# Side-chain swaps in an antibody Fv against a Spirosoma DUF2158 protein

The starting design was an antibody Fv modelled across the loops and strands of a DUF2158 domain-containing protein from Spirosoma. All structures and binding effects were predicted from computer-generated interfaces, and none was measured.

Target sequence: METAQTQFQPGDHVTVLDGGPPMIVKSTKEGGRIVTCAPIQEEHGGEQDYDATKLTKLDSQQGDQK

Starting design: VH: EVQLQESGPSLVKPSQTLSLTCSVTGVSITLHFWNWIRKFPGNKFEYMGYIVNPENIDYNPSLKSRISFTRDTSKNQFYLKLNSVTTEDTATYYCAINWGEIWGAGTTVTVSS VL: DVVMTQSPVSLPVSLGDQASISCRSSQSLTDSFGRNYLHWFLQKPGQSPKLLIYKGSNRYSGVPDRFSGSGSGTDFTFKISRVEAEDLGVYFCFQAENLPKTFGGGTKLEIK

Structure prediction before any mutation:
């Protein structure tokens, strides 16, 4: 959705811009254009690939971690 | 159990600013996607936009010059401000989580002299 | 804006009938991985909307299996296999693939 500065790393908390439930990034492909995510409540299984342009970051669930 | 509740004035005069609060219980607002939607008389819904965090906000272009969203994570609330209202802004305003699996009860705002 | 056209506008039924509602969009709602960003809601008088079907065909938690959704691209259908009294109200489709997100005009399900 946003700029070329939006990059996702494993462990990031994300959501789909359609308003989807929270997910965690598991890996990336194709230089970051494809992002593999799973629902936060299901750490294994349920992984799906997303176009990075359809995702946005959520805040950390533990507040400000520097 | 997740619950959302809208609050704010029920009557606003033309040219004033409408301010609404969505209070959330049951989940942290930092972990989800938050929507504002309004329903006009005659069963017409308009999606107003979303806030995920201060760096990820989107507004319906029809409202972009007049609308802003903010949040207060310590109160677990998010907010709508709509400037320069007219009678055409008379509607029931809803907040909703994610895909809209849970909505607030809605708050009816009338814009009238 | 993506235009969402629902038909019919009003759908009178007898209890026990099958009901079918169409939603057509002016642009595709399907992403490059085949996911459909089209949701169906019911709003009863005096209540908030309730999510019934998300992403074209998925029943939300607690929604009875008499409700179903199908379709892809620009054409989507919502069905109730046997209408019950609690199903009456106004049904809306909602697209979340294209900004701004937009609603259909609604279909009122009512008793003949």

Numbering runs sequentially along each chain. Binder residues are marked VH or VL, and unmarked residues belong to the target.

VH Phe33, VH Trp99, VL Tyr37 and VL Lys101 surrounded the loop from Leu17 to Gly20. VL Phe33 and VL Arg35 lay against Gln48 to Asp51, while the second VH binding loop met Thr56 to Leu58. Salt bridges joined VH Arg71 to Asp59 and VL Glu97 to Lys54.

## Trial 1: VH leucine 31 to tryptophan

VH Leu31 had rested against Gln61. The predicted binding verdict for this swap: worsened. The tryptophan lay against His13 instead, and VH Trp99 lost its contact with Asp18, including a hydrogen bond. The rigid indole may have nudged the binder out of position.

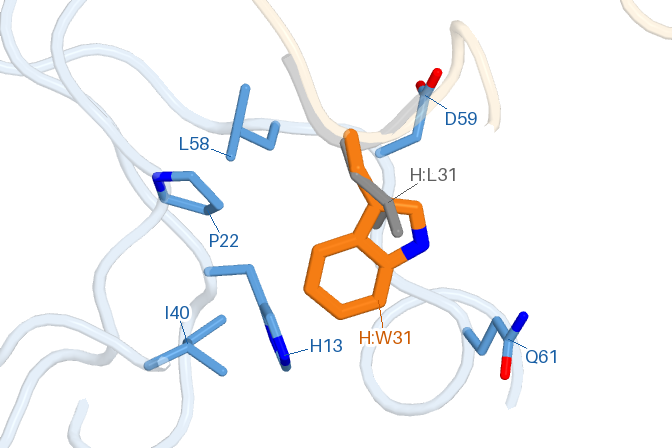
VH leucine 31 to tryptophan near His13 and Gln61, with the old side chain gray, the new one orange and target residues blue. Here and below, any dashes link polar atoms that lie close in one sampled model; the text goes by what most predictions agree on, which may be fewer bonds.

## Trial 2: VH phenylalanine 33 to tyrosine, tyrosine 50 to arginine and asparagine 56 to glycine; VL alanine 96 to leucine

VH Phe33 had covered Leu17 and Gly19, and VH Tyr50 had grazed Met1 and Leu17. VH Asn56 had hydrogen-bonded to Thr56, and VL Ala96 had touched Asp18. With these swaps applied, binding was presumably much reduced. No reliable pose emerged, so the cause was unresolved.

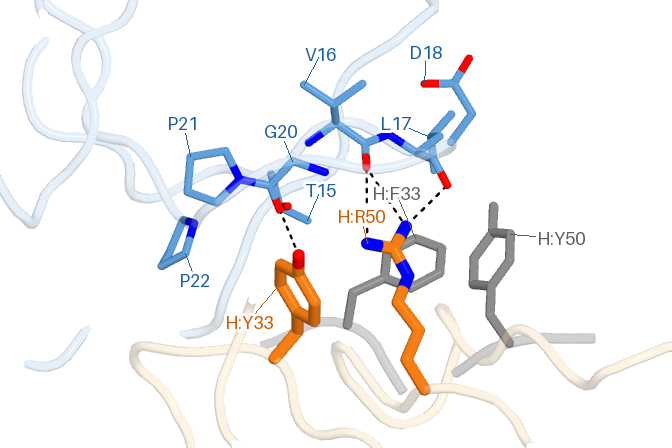
VH phenylalanine 33 to tyrosine and tyrosine 50 to arginine near Leu17 and Asp18.

## Trial 3: VH leucine 31 to arginine and asparagine 56 to glutamate

The old residues had contacted Gln61 and Thr56, respectively. The predicted effect on the binder's hold: far looser. The complex could not be modelled with confidence, leaving no contacts to explain why.

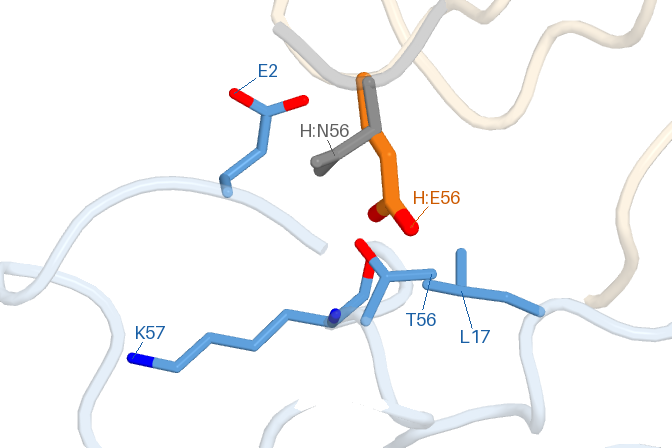
VH asparagine 56 to glutamate near Leu17 and Thr56, overlaid on the earlier design's pose.

## Trial 4: VH phenylalanine 33 to isoleucine

The ring had covered Leu17 and Gly19. Predicted binding worsened. Isoleucine touched Thr15 instead, and VH Trp99 lost hydrogen bonds to Asp18 and Gly19. Branching close to the backbone perhaps left it the wrong shape to reach Leu17.

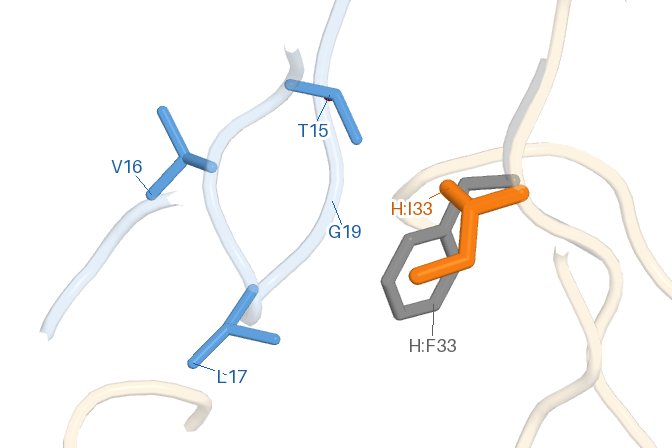
VH phenylalanine 33 to isoleucine near Thr15, Leu17 and Gly19.

## Trial 5: VH phenylalanine 33 to leucine and asparagine 56 to glutamate

These positions had met Leu17 and Gly19, and Thr56, respectively. With both swaps applied, binding was presumably enhanced, and this became the best design so far. VH Leu33 stayed against Leu17. VH Glu56 preserved the Thr56 hydrogen bond and also reached Leu17, although VH Trp99 lost its bond to Asp18. Fuller burial of the hydrophobic Leu17 may have helped, but neither swap was tested alone.

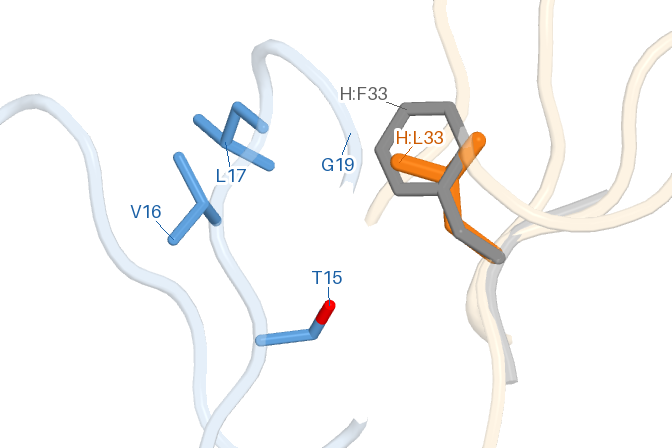
VH phenylalanine 33 to leucine near Leu17 and Gly19.

## Trial 6: VL tyrosine 37 to asparagine

The tyrosine had leaned on Asp18. The modelled hold was tighter, and the swap joined VH Leu33 and VH Glu56 in the best design so far. Asparagine hydrogen-bonded to Asp18, and VL Lys55 gained a salt bridge to it. The small amide probably satisfied the carboxylate while leaving room for the lysine.

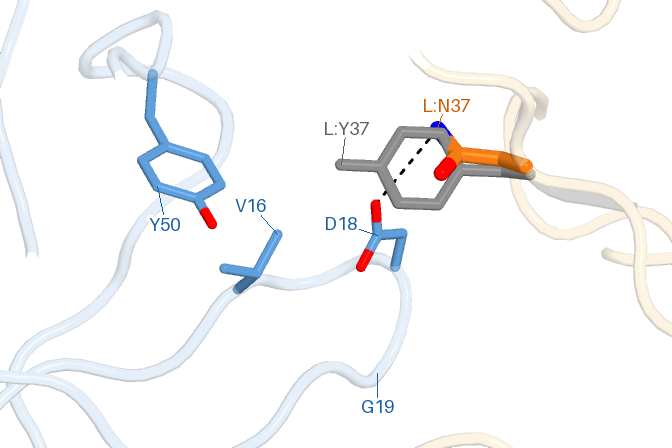
VL tyrosine 37 to asparagine beside Asp18.

## Trial 7: VH leucine 31 to valine

By now the leucine only brushed Pro22 and Leu58. The predicted binding verdict: steady, so leucine stayed. Valine brushed the same residues, suggesting that neither side chain contributed much.

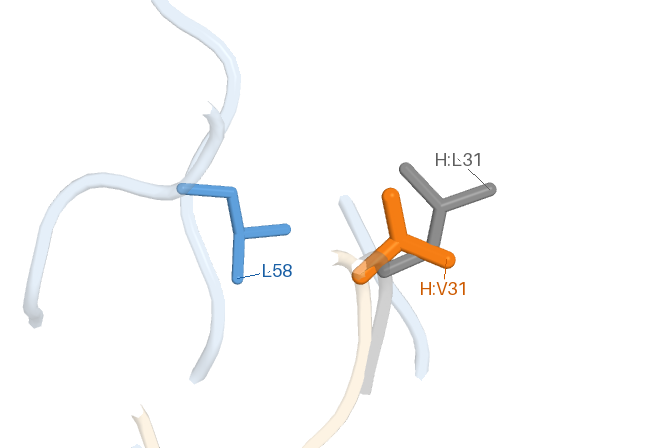
VH leucine 31 to valine near Leu58.

## Trial 8: VH histidine 32 to methionine, leucine 33 to lysine, glutamate 55 to leucine and tryptophan 99 to histidine

VH His32 had touched Pro22, VH Leu33 had touched Leu17, and VH Glu55 had skimmed Gln62. VH Trp99 had covered Gly19 to Pro21 and hydrogen-bonded to Gly19. Binding was presumably sharply reduced, with no dependable pose. A charge beside Leu17 and a smaller ring over the glycines were both plausible causes.

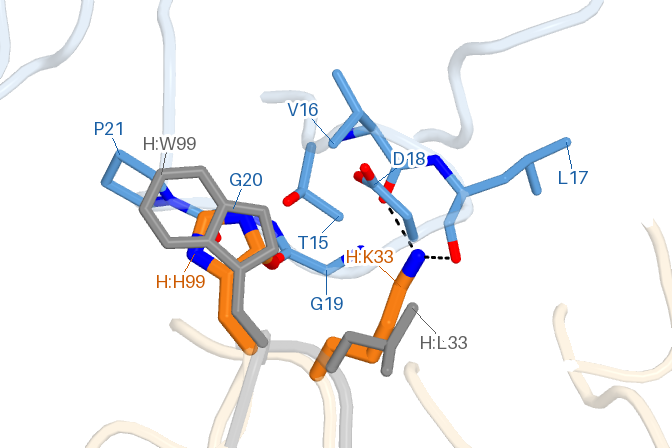
VH tryptophan 99 to histidine and leucine 33 to lysine near Leu17 to Pro21.

## Trial 9: VH tyrosine 50 to leucine and valine 52 to serine; VL phenylalanine 33 to lysine and arginine 35 to proline

VH Tyr50 had contacted Leu17, and VH Val52 had contacted Thr15 and Thr56. VL Phe33 had spanned Ile34 and Asp49 to Asp51, while VL Arg35 had hydrogen-bonded to Gln48 and the Asp49 backbone. The predicted hold was much looser, and the pose was uncertain. Disturbing two patches together probably removed too much packing and hydrogen bonding.

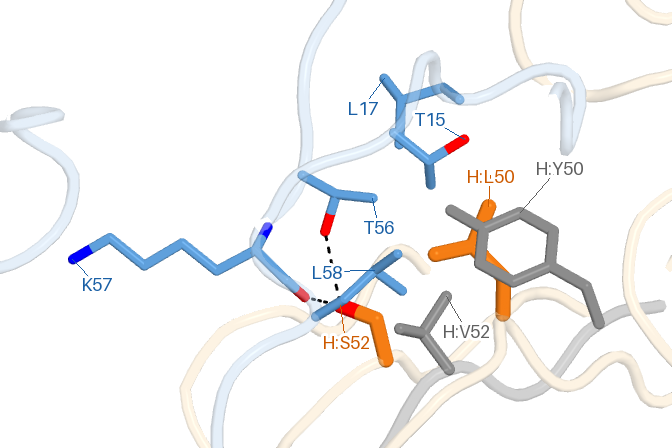
VH valine 52 to serine and tyrosine 50 to leucine near Leu17 and Thr56.

## Trial 10: VH leucine 33 to tyrosine and proline 54 to arginine; VL phenylalanine 33 to asparagine and alanine 96 to aspartate

In order, the old residues had touched Leu17, Gln62, the patch around Tyr50, and Asp18. Predicted binding worsened greatly. The pose shifted: VH Tyr33 moved to Gly20, VH Arg54 found no stable partner, and VL Asn33 made only a bond to the Asp49 backbone. VL Asp96 scarcely reached Asp18. Lost hydrophobic packing and repulsion between the aspartates may both have contributed.

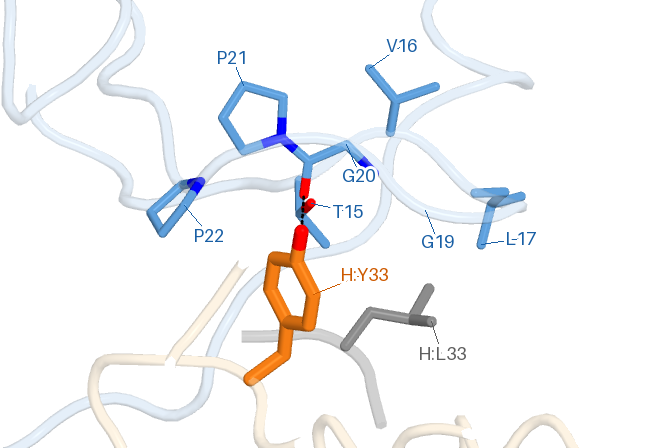
VH leucine 33 to tyrosine near Leu17 and Gly20.

## Trial 11: VH threonine 30 to valine, tyrosine 50 to leucine and tryptophan 99 to tyrosine; VL asparagine 37 to alanine

VH Thr30 had grazed Leu58, VH Tyr50 had met Leu17, and VH Trp99 had covered Gly19 to Pro21. VL Asn37 had hydrogen-bonded to Asp18. With these swaps, binding was presumably far weaker. No credible pose formed, possibly because several supports of the Asp18 loop changed together.

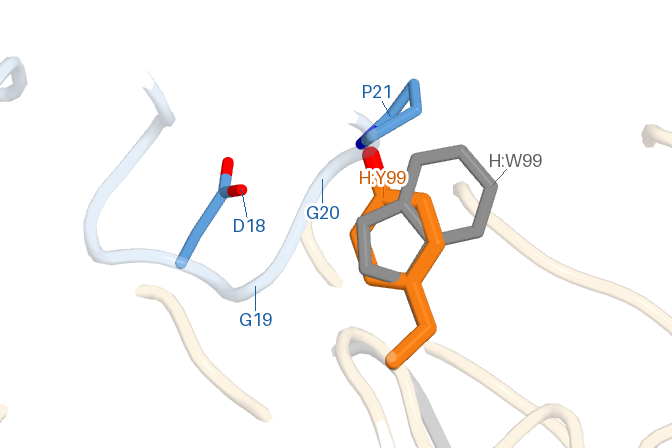
VH tryptophan 99 to tyrosine near Gly19 and Gly20, overlaid on the earlier design's pose.

## Trial 12: VH histidine 32 to isoleucine, asparagine 53 to tyrosine and asparagine 98 to glutamine; VL asparagine 37 to lysine

VH His32 had touched Pro22, and VH Asn98 had touched Gly19. VH Asn53 had hydrogen-bonded to the Lys57 backbone, and VL Asn37 to Asp18. The computed hold was far looser. Without a trustworthy pose, no single swap could be blamed.

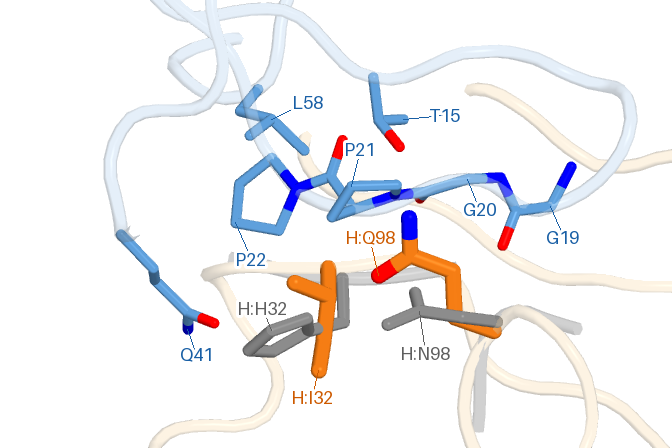
VH asparagine 98 to glutamine and histidine 32 to isoleucine near Gly19 and Pro22, overlaid on the earlier design's pose.

## Trial 13: VH threonine 30 to serine, leucine 31 to arginine and glycine 100 to leucine; VL asparagine 37 to tyrosine

VH Thr30 and VH Leu31 had been at the fringe near Leu58, VH Gly100 had lacked a steady partner, and VL Asn37 had bonded to Asp18. Predicted binding improved, and all four swaps entered the best design so far.

VH Ser30 settled against Asp59. VH Arg31 hydrogen-bonded to His13 and the Asp59 backbone and lay along Gln61, while VH Leu100 made no stable contact. The restored VL Tyr37 touched Asp18, but the VL Lys55 salt bridge disappeared, as did hydrogen bonds to the Lys57 and Gly19 backbones. The flexible arginine's polar contacts may have outweighed these losses, though its effect was not isolated. VH Arg31 and VH Glu56 had fared badly together in trial 3, so their value apparently depended on surrounding residues.

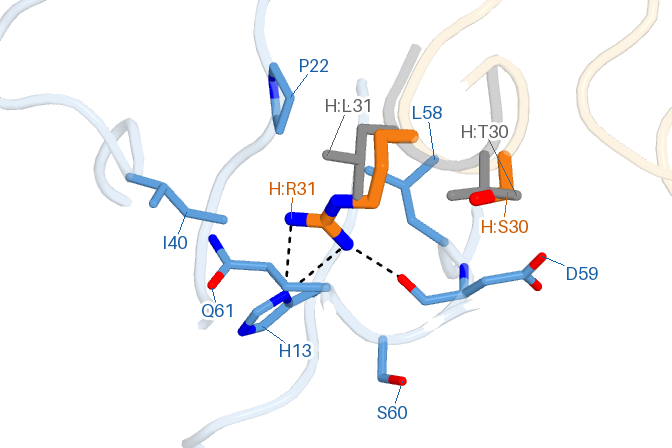
VH leucine 31 to arginine and threonine 30 to serine near His13, Asp59 and Gln61.

## Trial 14: VH valine 52 to proline; VL arginine 35 to asparagine

VH Val52 had rested on Thr56. VL Arg35 had lain against Tyr50 and bonded to Gln48 and Asp49. With both swaps, binding was presumably much reduced, and the pose was unreliable. Asparagine may have been too short to replace those bonds, or proline may have distorted its loop.

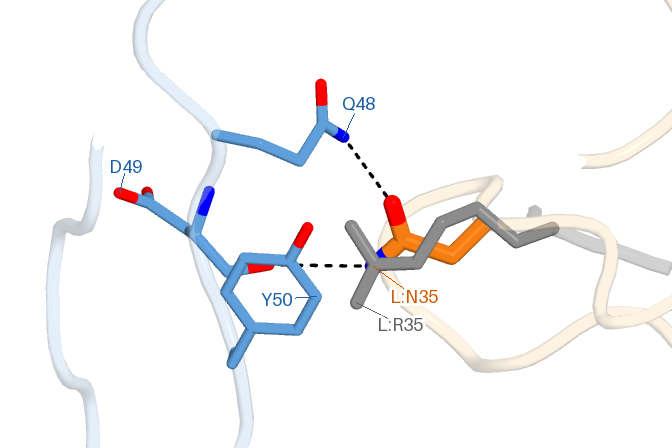
VL arginine 35 to asparagine near Gln48, Asp49 and Tyr50.

## Trial 15: VH leucine 33 to isoleucine and asparagine 53 to tyrosine; VL tyrosine 37 to phenylalanine and alanine 96 to valine

VH Leu33 had contacted Leu17, VH Asn53 had skimmed Thr56 and Lys57, and both VL residues had touched Asp18. The predicted hold was far looser, with no convincing pose. Isoleucine's poor showing in trial 4 made it one suspect.

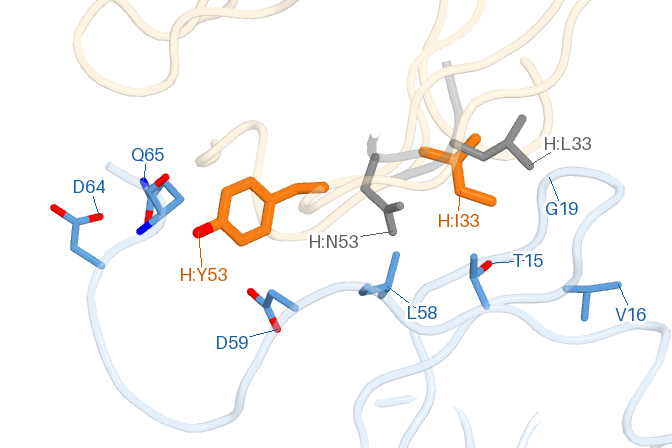
VH leucine 33 to isoleucine and asparagine 53 to tyrosine near Thr15 and Leu58.

## Trial 16: VH serine 30 to histidine; VL phenylalanine 33 to tryptophan, arginine 35 to leucine and tyrosine 37 to lysine

VH Ser30 had touched Asp59, and VL Tyr37 had touched Asp18. VL Phe33 and VL Arg35 had held Ile34 and Gln48 to Asp51. Predicted binding worsened markedly. VH His30 made a backbone hydrogen bond with Asp59, and VL Lys37 formed a salt bridge with Asp18. However, VL Trp33 missed Asp51, and VL Leu35 only grazed Gln48. Losing the arginine's hydrogen bonds may have outweighed the gains.

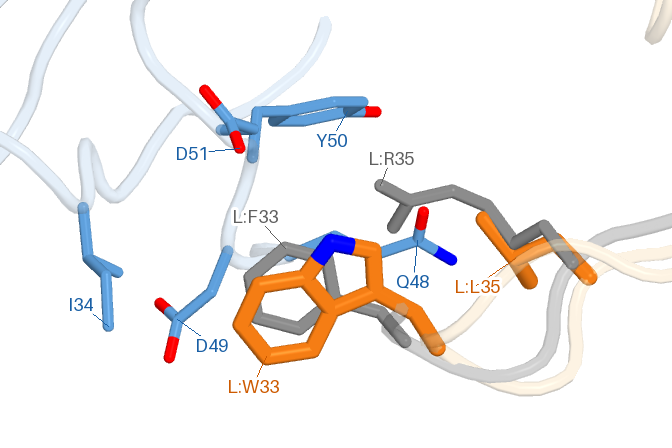
VL phenylalanine 33 to tryptophan and arginine 35 to leucine near Gln48 to Asp51.

## The final design and the target's preferences

The best design came from trial 13 and was predicted to bind far better than the start, with a confidently modelled interface. It carried VH Ser30, Arg31, Leu33, Glu56 and Leu100, and its VL matched the starting one.

Final design: VH: EVQLQESGPSLVKPSQTLSLTCSVTGVSISRHLWNWIRKFPGNKFEYMGYIVNPEEIDYNPSLKSRISFTRDTSKNQFYLKLNSVTTEDTATYYCAINWLEIWGAGTTVTVSS VL: DVVMTQSPVSLPVSLGDQASISCRSSQSLTDSFGRNYLHWFLQKPGQSPKLLIYKGSNRYSGVPDRFSGSGSGTDFTFKISRVEAEDLGVYFCFQAENLPKTFGGGTKLEIK

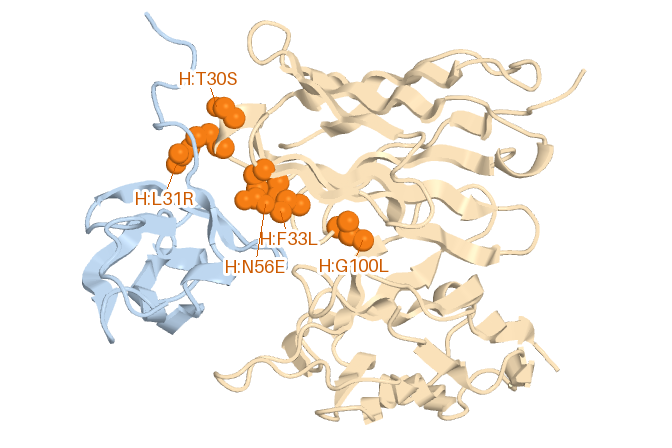
The final complex, with the target pale blue, the binder pale orange and side chains differing from the start as orange spheres.

The predictions favored enclosing Leu17 with VH Leu33, VH Tyr50 and VH Glu56, which also hydrogen-bonded to Thr56, and covering Gly19 and Gly20 with the broad ring of VH Trp99. Near His13 and Asp59, they favored a long hydrogen-bond donor at VH 31, a small neighbor at VH 30 and the VH Arg71 salt bridge. The patch around Tyr50 suited an aromatic VL Phe33 and a far-reaching VL Arg35. Beside Asp18, asparagine at VL 37 helped on its own, although the best design used tyrosine.

The predictions disfavored tryptophan at VH 31 and isoleucine at VH 33. Replacing VH Tyr50, VH Trp99, VL Phe33, VL Ala96 or VL Arg35 always accompanied large predicted losses, but only in combined swaps, so keeping them is a cautious inference.